# Fitting a minibinder to a helix of a rhodanese domain

How can a binder cover a small nonpolar patch when charged side chains surround it? Burying hydrocarbon is generally favorable, but taking water away from a charge is costly unless a partner replaces it. This is the problem posed by a site on a rhodanese domain-containing protein from Cyanobacteriota, where a helical surface presents alanine, threonine and leucine among lysine, arginine and glutamate.

Target sequence: MFTIPAPFKNRSEVSDLKERLDWGEPALTIIDVRDREAFNQSHITGAVSLPMDELVNRALNNFELIRDIYIYGATEKETALGVTKLRLAGYKKVAELVGGLNAWKASGYPVEG

Starting minibinder, 86 residues: SFRFKFELKLKDKGSPIAKELIKKMNKILDEIESKDPNKEKVLEKFEDAYDLLEEYEEEGGEENEEDVEIFEEQLDKLVDLYQEKQ

The predicted pose of the binder on its target:
């Protein structure tokens, strides 16, 4: 039975992201919008630190608008706001990573810090 | 034009937080549909809406979960509408 992967979604599970990373898919970016202290303590392997007050300016300077972006914050609200800020700035493929760093760690996936 | 009719689907039609959230979402739609939408005003209203949604979710827990999902879906549609008008 062949199944076609679901399209890029506004809300993505950590396993969806992990599968793409394991496949080596190019041109995706993981953004951590928490403060730098939280990022330095622990973050998803490969994530970039773009705290909320720097998010839009730094993203526009570093990433093309068509890039697949996964965002996580400290809370569901912080994550959703980050997604909204980037989408209002013109980013087309921005996903909230459901459960963020906590869900990532609970699945046993690699972290840095 | 696109208008939110979500109060017909909500289980808790009496919640003051839900009523304020509906009001905020309609204000977002009004700004998006205005002749000269202000991006900063739109973002500020989204911030207020997400604050209200978080408060709503905390107040009701699992009892509000279905309504929270309805609100999340409608907020996503508002962002989609804004992007289409750009």
């Amino acid at each position: 039975m062949f199944t076609i992967p679901a399209p890029f979604k506004n809300r993505s599970e950590v396993s969806d992201l992990k599968e793409r990373l394991d496949w080596g898919e190019p041109a995706l970016t993981i953004i951590d919008v928490r403060d730098r202290e939280a990022f330095n303590q622990s973050h998803i392997t490969g994530a970039v630190s773009l705290p909320m007050d720097e998010l839009v300016n730094r993203a526009l300077n570093n990433f093309e608008l068509i890039r697949d972006i996964y965002i996580y914050g400290a809370t569901e609200k912080e994550t959703a706001l980050g997604v909204t800020k980037l989408r209002l700035a013109g980013y087309k493929k921005v996903a909230e990573l459901v459960g963020g760093l906590n869900a990532w760690k609970a699945s046993g996936y690699p972290v840095e810090g | 034009s696109f208008r939110f009719k979500f109060e017909l689907k909500l289980k808790d039609k009496g919640s003051p937080i839900a009523k304020e959230l509906i009001k905020k979402m309609n204000k977002i739609l009004d700004e998006i549909e205005s002749k000269d939408p202000n991006k900063e005003k739109v973002l500020e209203k989204f911030e207020d809406a997400y604050d209200l949604l978080e408060e709503y979710e905390e107040e009701g827990g699992e009892e509000n979960e279905e309504d929270v999902e309805i609100f999340e879906e409608q907020l996503d549609k508002l962002v989609d509408l804004y992007q289409e008008k750009q």

All structures and binding effects described here are computed, and none is measured. Each variant is made from the running best, initially the starting design, and compared with it. Target residues are always labeled as such; all others belong to the binder, which faces the site with helices 2 and 3.

## Helix 2 against the target helix

The first variant changes Tyr50 to His. The tyrosine, on helix 2, rests against target Ala80 and hydrogen bonds to target Thr84. The mutation is predicted to be damaging. No reliable binding arrangement emerges, so contacts cannot explain the result, although histidine may be too polar for this spot.

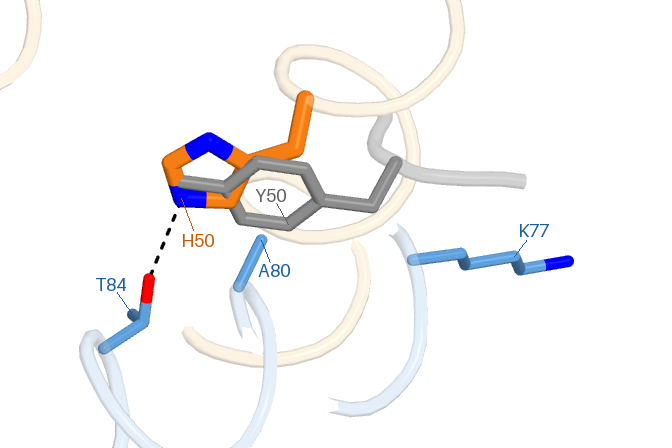
Tyr50 to His, with the old side chain gray, the new one orange, and target Lys77, Ala80 and Thr84 blue. Only one of the repeated predictions is pictured each time, with dashes for its possible hydrogen bonds; only those that persist from model to model count as bonds in the text.

Next, Val42 to Asn is paired with Tyr50 to Leu. Val42, two turns earlier on the helix, touches target Leu88. The pair is predicted to be damaging, and again the binder cannot be placed with confidence. An amide may be a poor neighbor for the target's leucine, but the two mutations are not separated here.

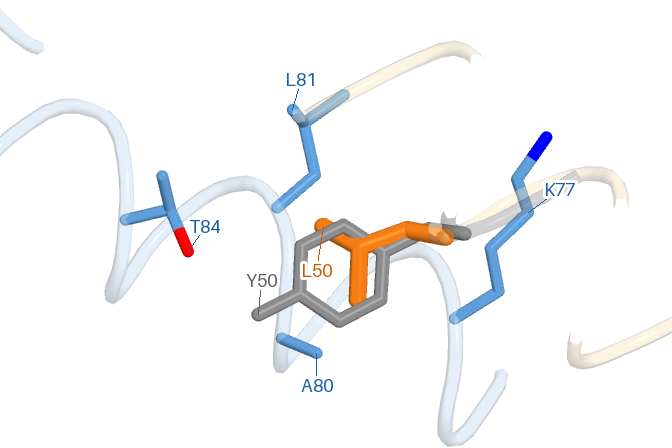
Tyr50 to Leu, with the variant laid onto the earlier design's pose, beside target Lys77, Ala80, Leu81 and Thr84.

## The face of helix 3

Glu72 to Arg reverses a charge on helix 3, where the glutamate lies close to another acid, target Glu76. This is predicted to be strongly advantageous, and the variant becomes the running best. Arg72 forms a salt bridge with target Glu96, though it also approaches the positive target Arg11. Removing one repulsion and gaining an ion pair probably outweighs that new cost.

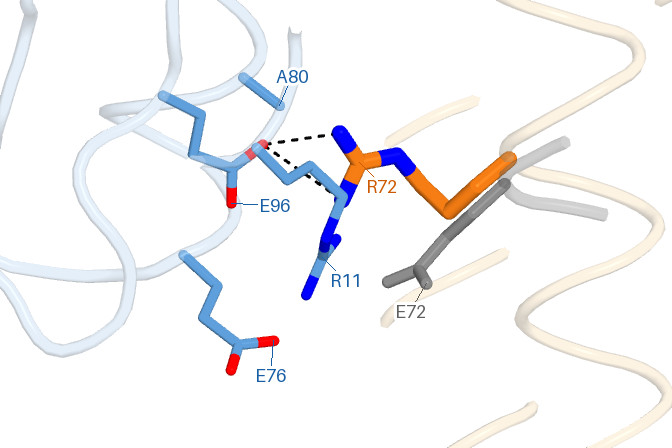
Glu72 to Arg, with target Arg11, Glu76, Ala80 and Glu96.

On the same helix, Glu73 to Asp accompanies Val79 to Leu. Glu73 has no lasting partner on the target, while Val79 leans on target Arg87. The combination is predicted to be advantageous, and both mutations join Arg72 in the running best. Leu79 reaches target Thr84 and Leu88 as well as the arginine, while Phe46 loses a contact with target Leu88. Asp73 makes no persistent contact in this model, so leucine's longer reach is the likelier explanation, though it is not tested alone.

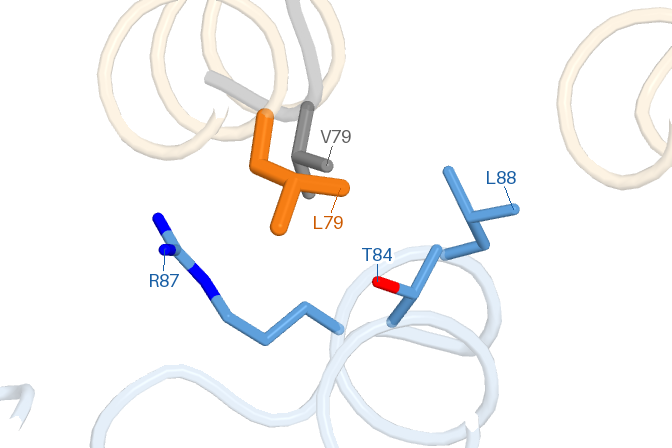
Val79 to Leu, with target Thr84, Arg87 and Leu88.

## The nonpolar patch and its rim

Tyr50 to Glu and Tyr82 to Ser replace two rings. In the running best, Tyr50 covers target Ala80, Leu81 and Thr84 and retains its hydrogen bond, while Tyr82 on helix 3 meets target Leu88. Together the mutations are predicted to be severely damaging. Glu50 touches only target Ala80, Ser82 hardly reaches target Leu88, and Arg72 loses its salt bridge. Smaller polar groups probably leave the patch poorly covered.

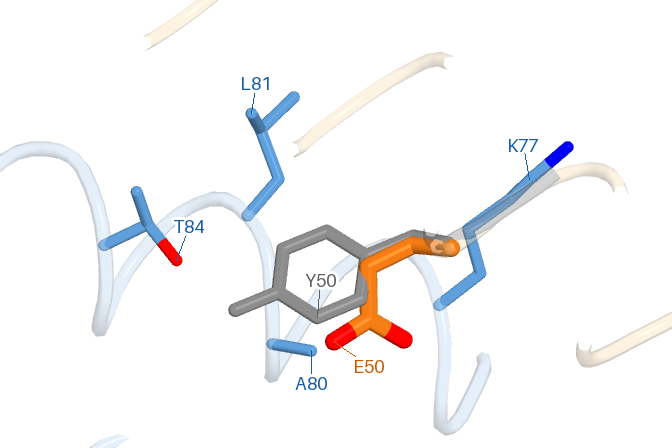
Tyr50 to Glu, with target Lys77, Ala80, Leu81 and Thr84.

Glu69 to Arg alters a helix 3 residue that forms a salt bridge with target Arg11. The reversal is predicted to be tolerated, with no real change, and is not carried forward. Arg69 finds no steady partner, and Tyr50 loses its packing against target Thr84. The original ion pair may be worth little, as is common where water competes for both charges.

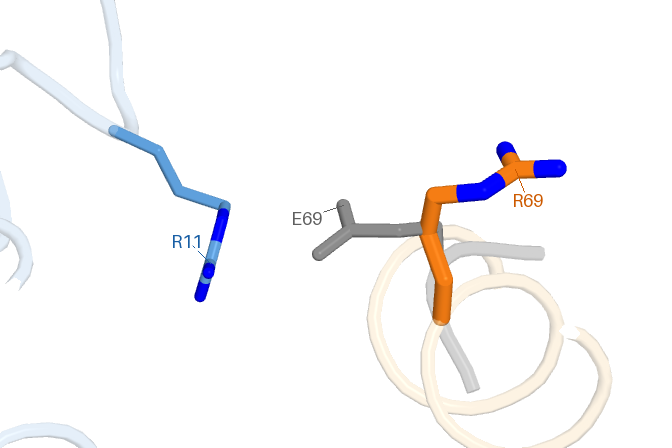
Glu69 to Arg, with target Arg11.

The next variant combines Leu43 to Val with Leu79 to Ile. Leu43 on helix 2 contacts target Lys85 and Leu88, and Leu79 spans target Thr84, Arg87 and Leu88. The predicted effect is damaging. Both new residues lose target Leu88 while keeping their other partners, although Phe46 now touches it. Valine and isoleucine branch next to the backbone, which may cost them both reach and helix stability relative to leucine.

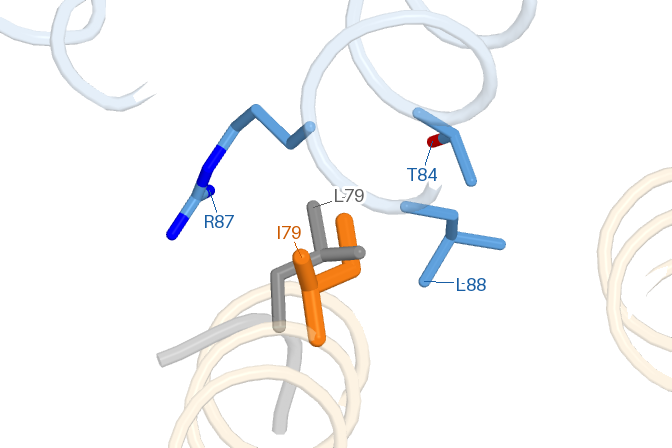
Leu79 to Ile, with target Thr84, Arg87 and Leu88.

Two charges on helix 2 are reversed by Lys41 to Glu and Glu57 to Arg. Lys41 makes no regular target contact, and Glu57 sits near the like charge of target Glu76. The pair is predicted to be tolerated but brings no gain, so the running best stands. Arg57 forms a salt bridge with target Glu76, and Arg72 now lies against target Arg11. The new bridge may be too exposed to contribute much.

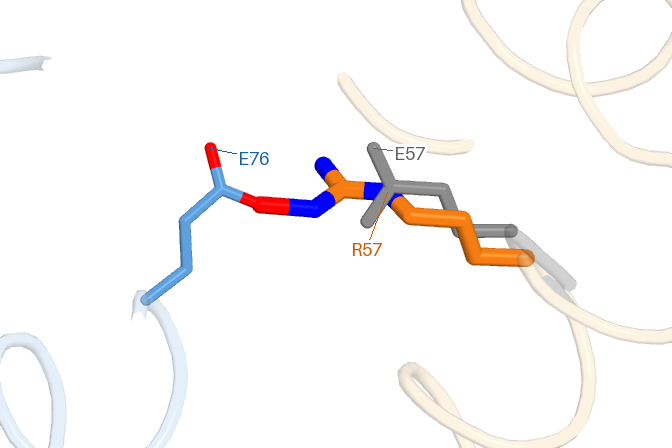
Glu57 to Arg, with target Glu76.

Phe46 to Ala comes with Tyr82 to Ile. Phe46 on helix 2 lies against target Thr84, and Tyr82 against target Leu88. This variant is predicted to be highly damaging. It yields no trustworthy model of the complex. Loss of broad aromatic surface is a plausible cause, but the share of each ring is unknown.

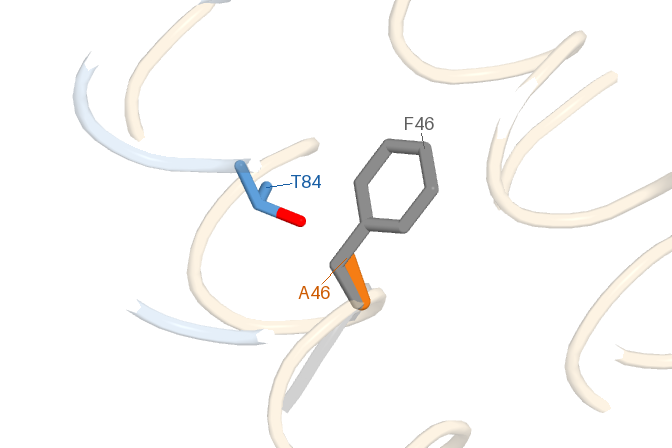
Phe46 to Ala, with the variant laid onto the earlier design's pose, beside target Thr84.

Leu43 to Gln and Glu57 to Gln introduce two amides, one where leucine meets target Lys85 and Leu88, the other where glutamate neighbors target Glu76. The outcome is predicted to be strongly damaging. Gln43 keeps both partners, Gln57 only grazes target Glu76, and Tyr50 loses both its packing and its hydrogen bond with target Thr84. One reading is that position 43 now holds a polar group against hydrocarbon: a contact can persist while its chemistry worsens.

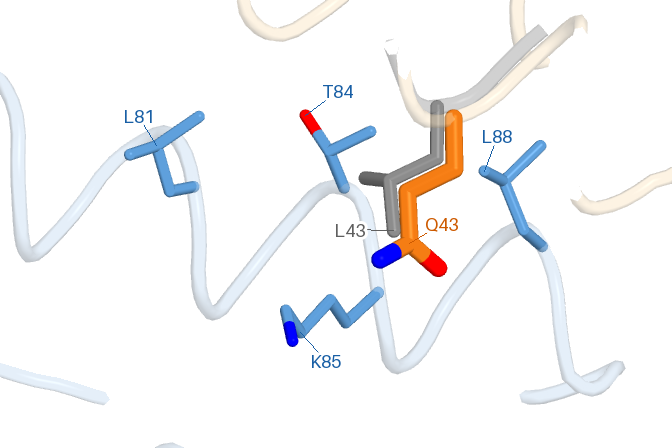
Leu43 to Gln, with target Leu81, Thr84, Lys85 and Leu88.

## Along the target helix from Lys77 to Leu88

Tyr50 to Phe removes the hydroxyl that bonds to target Thr84, while Glu57 to Ala removes the acid near target Glu76. Both together are predicted to be tolerated, leaving the running best unchanged. Phe50 contacts target Lys77, Ala80, Leu81 and Thr84, and Ala57 has no stable contact. This suggests that nonpolar packing matters more than the hydrogen bond at position 50.

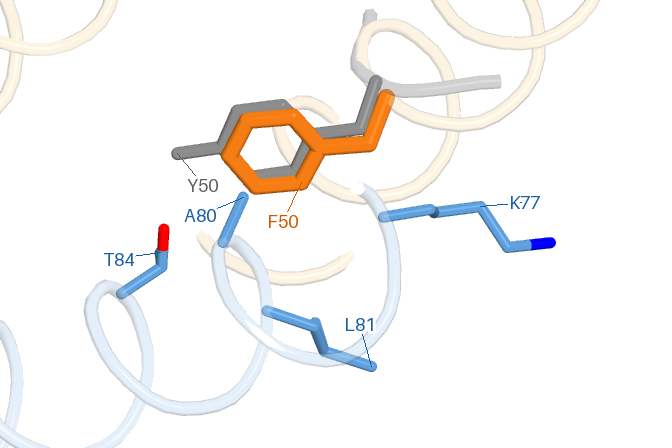
Tyr50 to Phe, with target Lys77, Ala80, Leu81 and Thr84.

Asp51 to Met is tried with Tyr82 to Phe. Asp51 on helix 2 forms a salt bridge with target Lys77, and Tyr82 touches target Leu88. The result is predicted to be severely damaging. The binder shifts: Met51 meets target Leu81, Phe82 disengages, and Lys39 and Val42 leave target Leu88. New contacts from Phe46 and Glu47 apparently do not compensate. The lost salt bridge may help hold the helices in register, though the missing hydroxyl at position 82 could also matter.

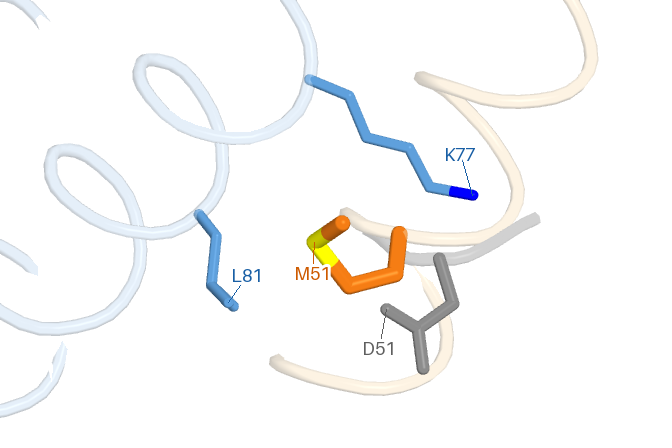
Asp51 to Met, with the old binder laid onto the new pose, beside target Lys77 and Leu81.

Now Val42 to Leu accompanies Tyr50 to Leu. The valine touches target Leu88, and the tyrosine covers target Ala80, Leu81 and Thr84. This pairing is predicted to be advantageous, and both leucines enter the running best. Leu42 keeps target Leu88, and Leu50 keeps target Ala80 and Leu81. Lys39 loosens from target Leu88, and Glu54 loses a salt bridge with target Lys77.

The contacts alone do not explain the gain; a closer fit or leucine's preference for helices might. Since Leu50 also appeared beside Asn42, the earlier setback may owe more to the asparagine, although helix 3 has changed in between.

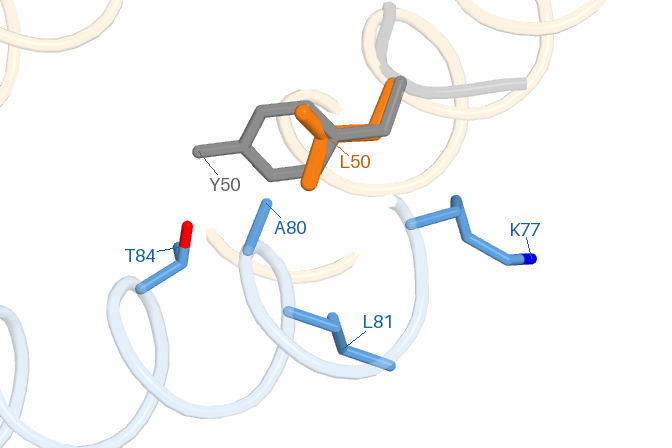
Tyr50 to Leu, with target Lys77, Ala80, Leu81 and Thr84.

## Around target Leu88 and the adjoining loop

Leu50 to Phe is combined with Gln83 to Tyr. Leu50 sits on target Ala80 and Leu81. Gln83, late in helix 3, lies against target Arg87 and hydrogen bonds to its side chain and to the backbone of target Arg87 and Tyr91. The variant is predicted to be damaging. Phe50 touches target Ala80 and Thr84, while Tyr83 rests on target Gly90 and Lys92 without those bonds. Arg72 switches from target Glu96 to target Glu76, and Asp73 and Asp76 lose the salt bridges they make with target Arg11 in the running best. As Phe50 was tolerated before, losing the glutamine is a plausible cause, though giving up Leu50 may contribute.

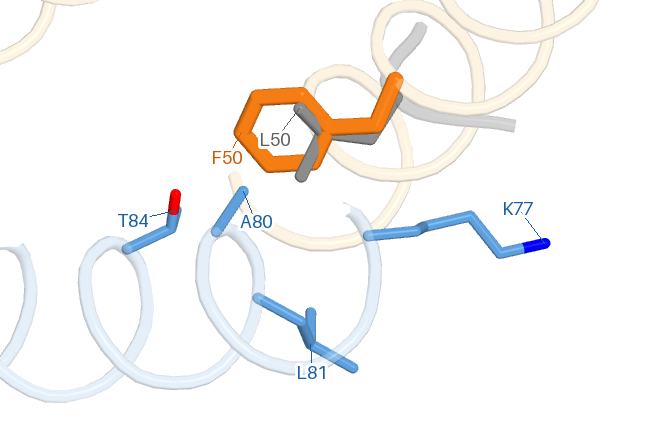
Leu50 to Phe, with target Lys77, Ala80, Leu81 and Thr84.

Leu42 to Phe and Asp51 to Ile alter a contact with target Leu88 and the salt bridge with target Lys77, respectively. Their predicted effect is strongly damaging. Both new side chains touch the same partners, but isoleucine cannot balance the lysine's charge. Lys39 regains target Leu88, while Gln83 loses its bonds to the target Arg87 side chain and the target Tyr91 backbone. This again suggests a role for Asp51, although the bulk of Phe42 may also be responsible.

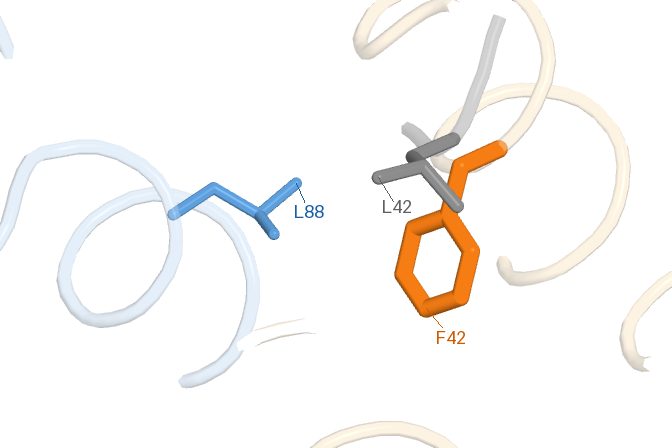
Leu42 to Phe, with target Leu88.

Lys39 to Val changes a helix 2 residue that now only brushes target Leu88. It is predicted to be damaging. The binder adopts a different placement, with Val39 against target Lys77 at the other end of the target helix. The added nonpolar surface may encourage a competing arrangement, but the slight original contact explains little.

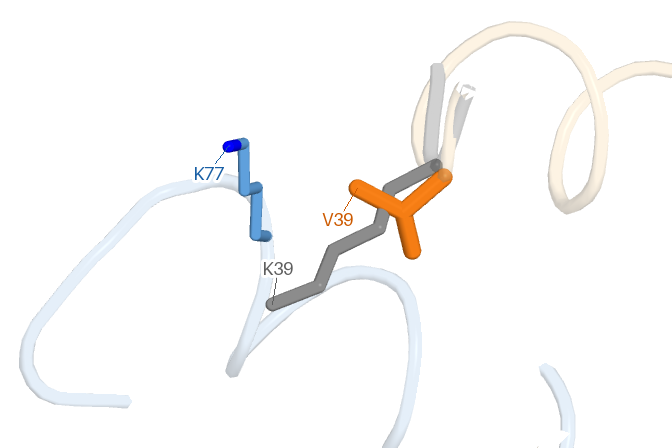
Lys39 to Val, with the old binder laid onto the new pose, beside target Lys77.

Leu43 to Ile is paired with Gln83 to Glu. The leucine contacts target Lys85 and Leu88, and the glutamine bonds to target Arg87 and Tyr91. The combination is predicted to be tolerated, and the running best is retained. Ile43 keeps only target Lys85, Glu83 forms a salt bridge with target Arg87, and Glu47 gains one with target Lys77. These ion pairs may offset the lost packing and hydrogen bonds.

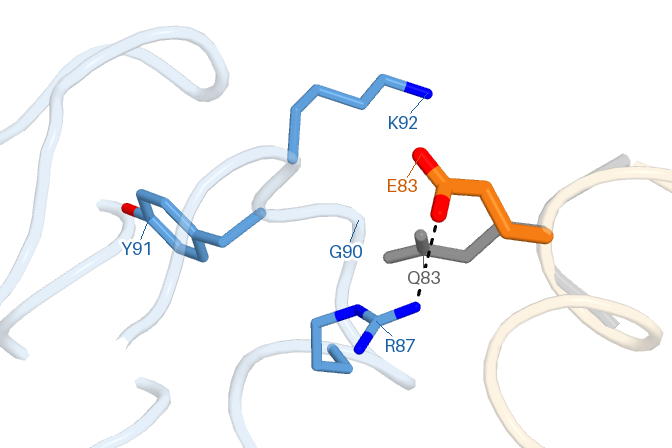
Gln83 to Glu, with target Arg87, Gly90, Tyr91 and Lys92.

## The edge near target Glu76

Lys13 to Pro alters a loop residue with no sustained target contact, and Glu57 to Lys reverses the charge beside target Glu76. The variant is predicted to be tolerated, essentially neutral, and is not kept. Pro13 stays out of the interface, while Lys57 pairs with target Glu76. As with arginine here, an added salt bridge brings no evident benefit, perhaps because water screens it.

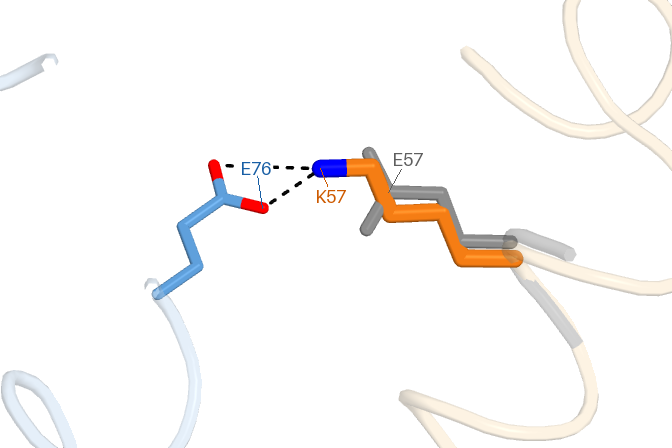
Glu57 to Lys, with target Glu76.

## The interface as a whole

The best design overall carries Val42 to Leu, Tyr50 to Leu, Glu72 to Arg, Glu73 to Asp and Val79 to Leu. Together these are predicted to be strongly advantageous relative to the start, and the interface is modelled with confidence.

Final sequence: SFRFKFELKLKDKGSPIAKELIKKMNKILDEIESKDPNKEKLLEKFEDALDLLEEYEEEGGEENEEDVEIFRDQLDKLLDLYQEKQ

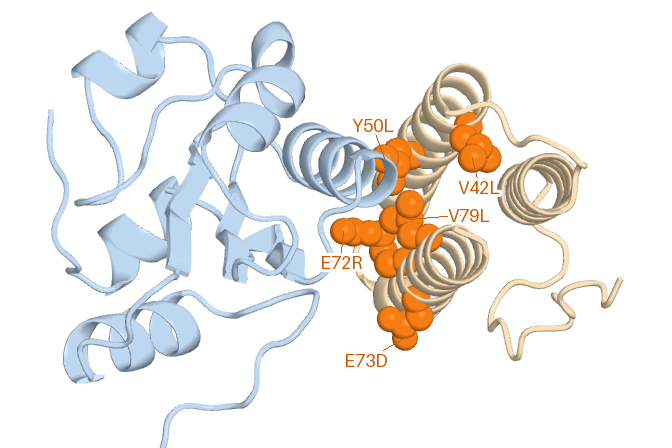
The final complex, with the target pale blue, the binder pale orange and the side chains that differ from the start as orange spheres.

The predictions favor nonpolar cover along the target helix: Leu42, Leu43, Leu79 and Tyr82 around target Leu88, Phe46 on target Thr84, and a hydrophobic residue at position 50 over target Ala80 and Leu81. Leucine serves there in the best design, with tyrosine and phenylalanine also accommodated. Most of these preferences are inferred from paired mutations.

Around that patch, they favor selected polar partners. The clearest is arginine in place of glutamate at position 72, within reach of target Glu96. Asp51 opposite target Lys77 appears worth keeping, as does glutamine or glutamate at position 83 beside target Arg87. In the final model, Asp80 also pairs with target Arg87, and Asp73 and Asp76 with target Arg11, though their individual worth is untested. Charge at positions 57 and 69 seems to matter little.

The predictions disfavor variants that put polar side chains at positions 42, 43 or 50, replace Phe46, Tyr82 or Asp51, introduce tyrosine at 83 or valine at 39, or use β-branched residues at both 43 and 79. Overall, they favor a binder that covers the target's nonpolar patch with side chains long enough to reach it and matches the charges that appear to hold it in position.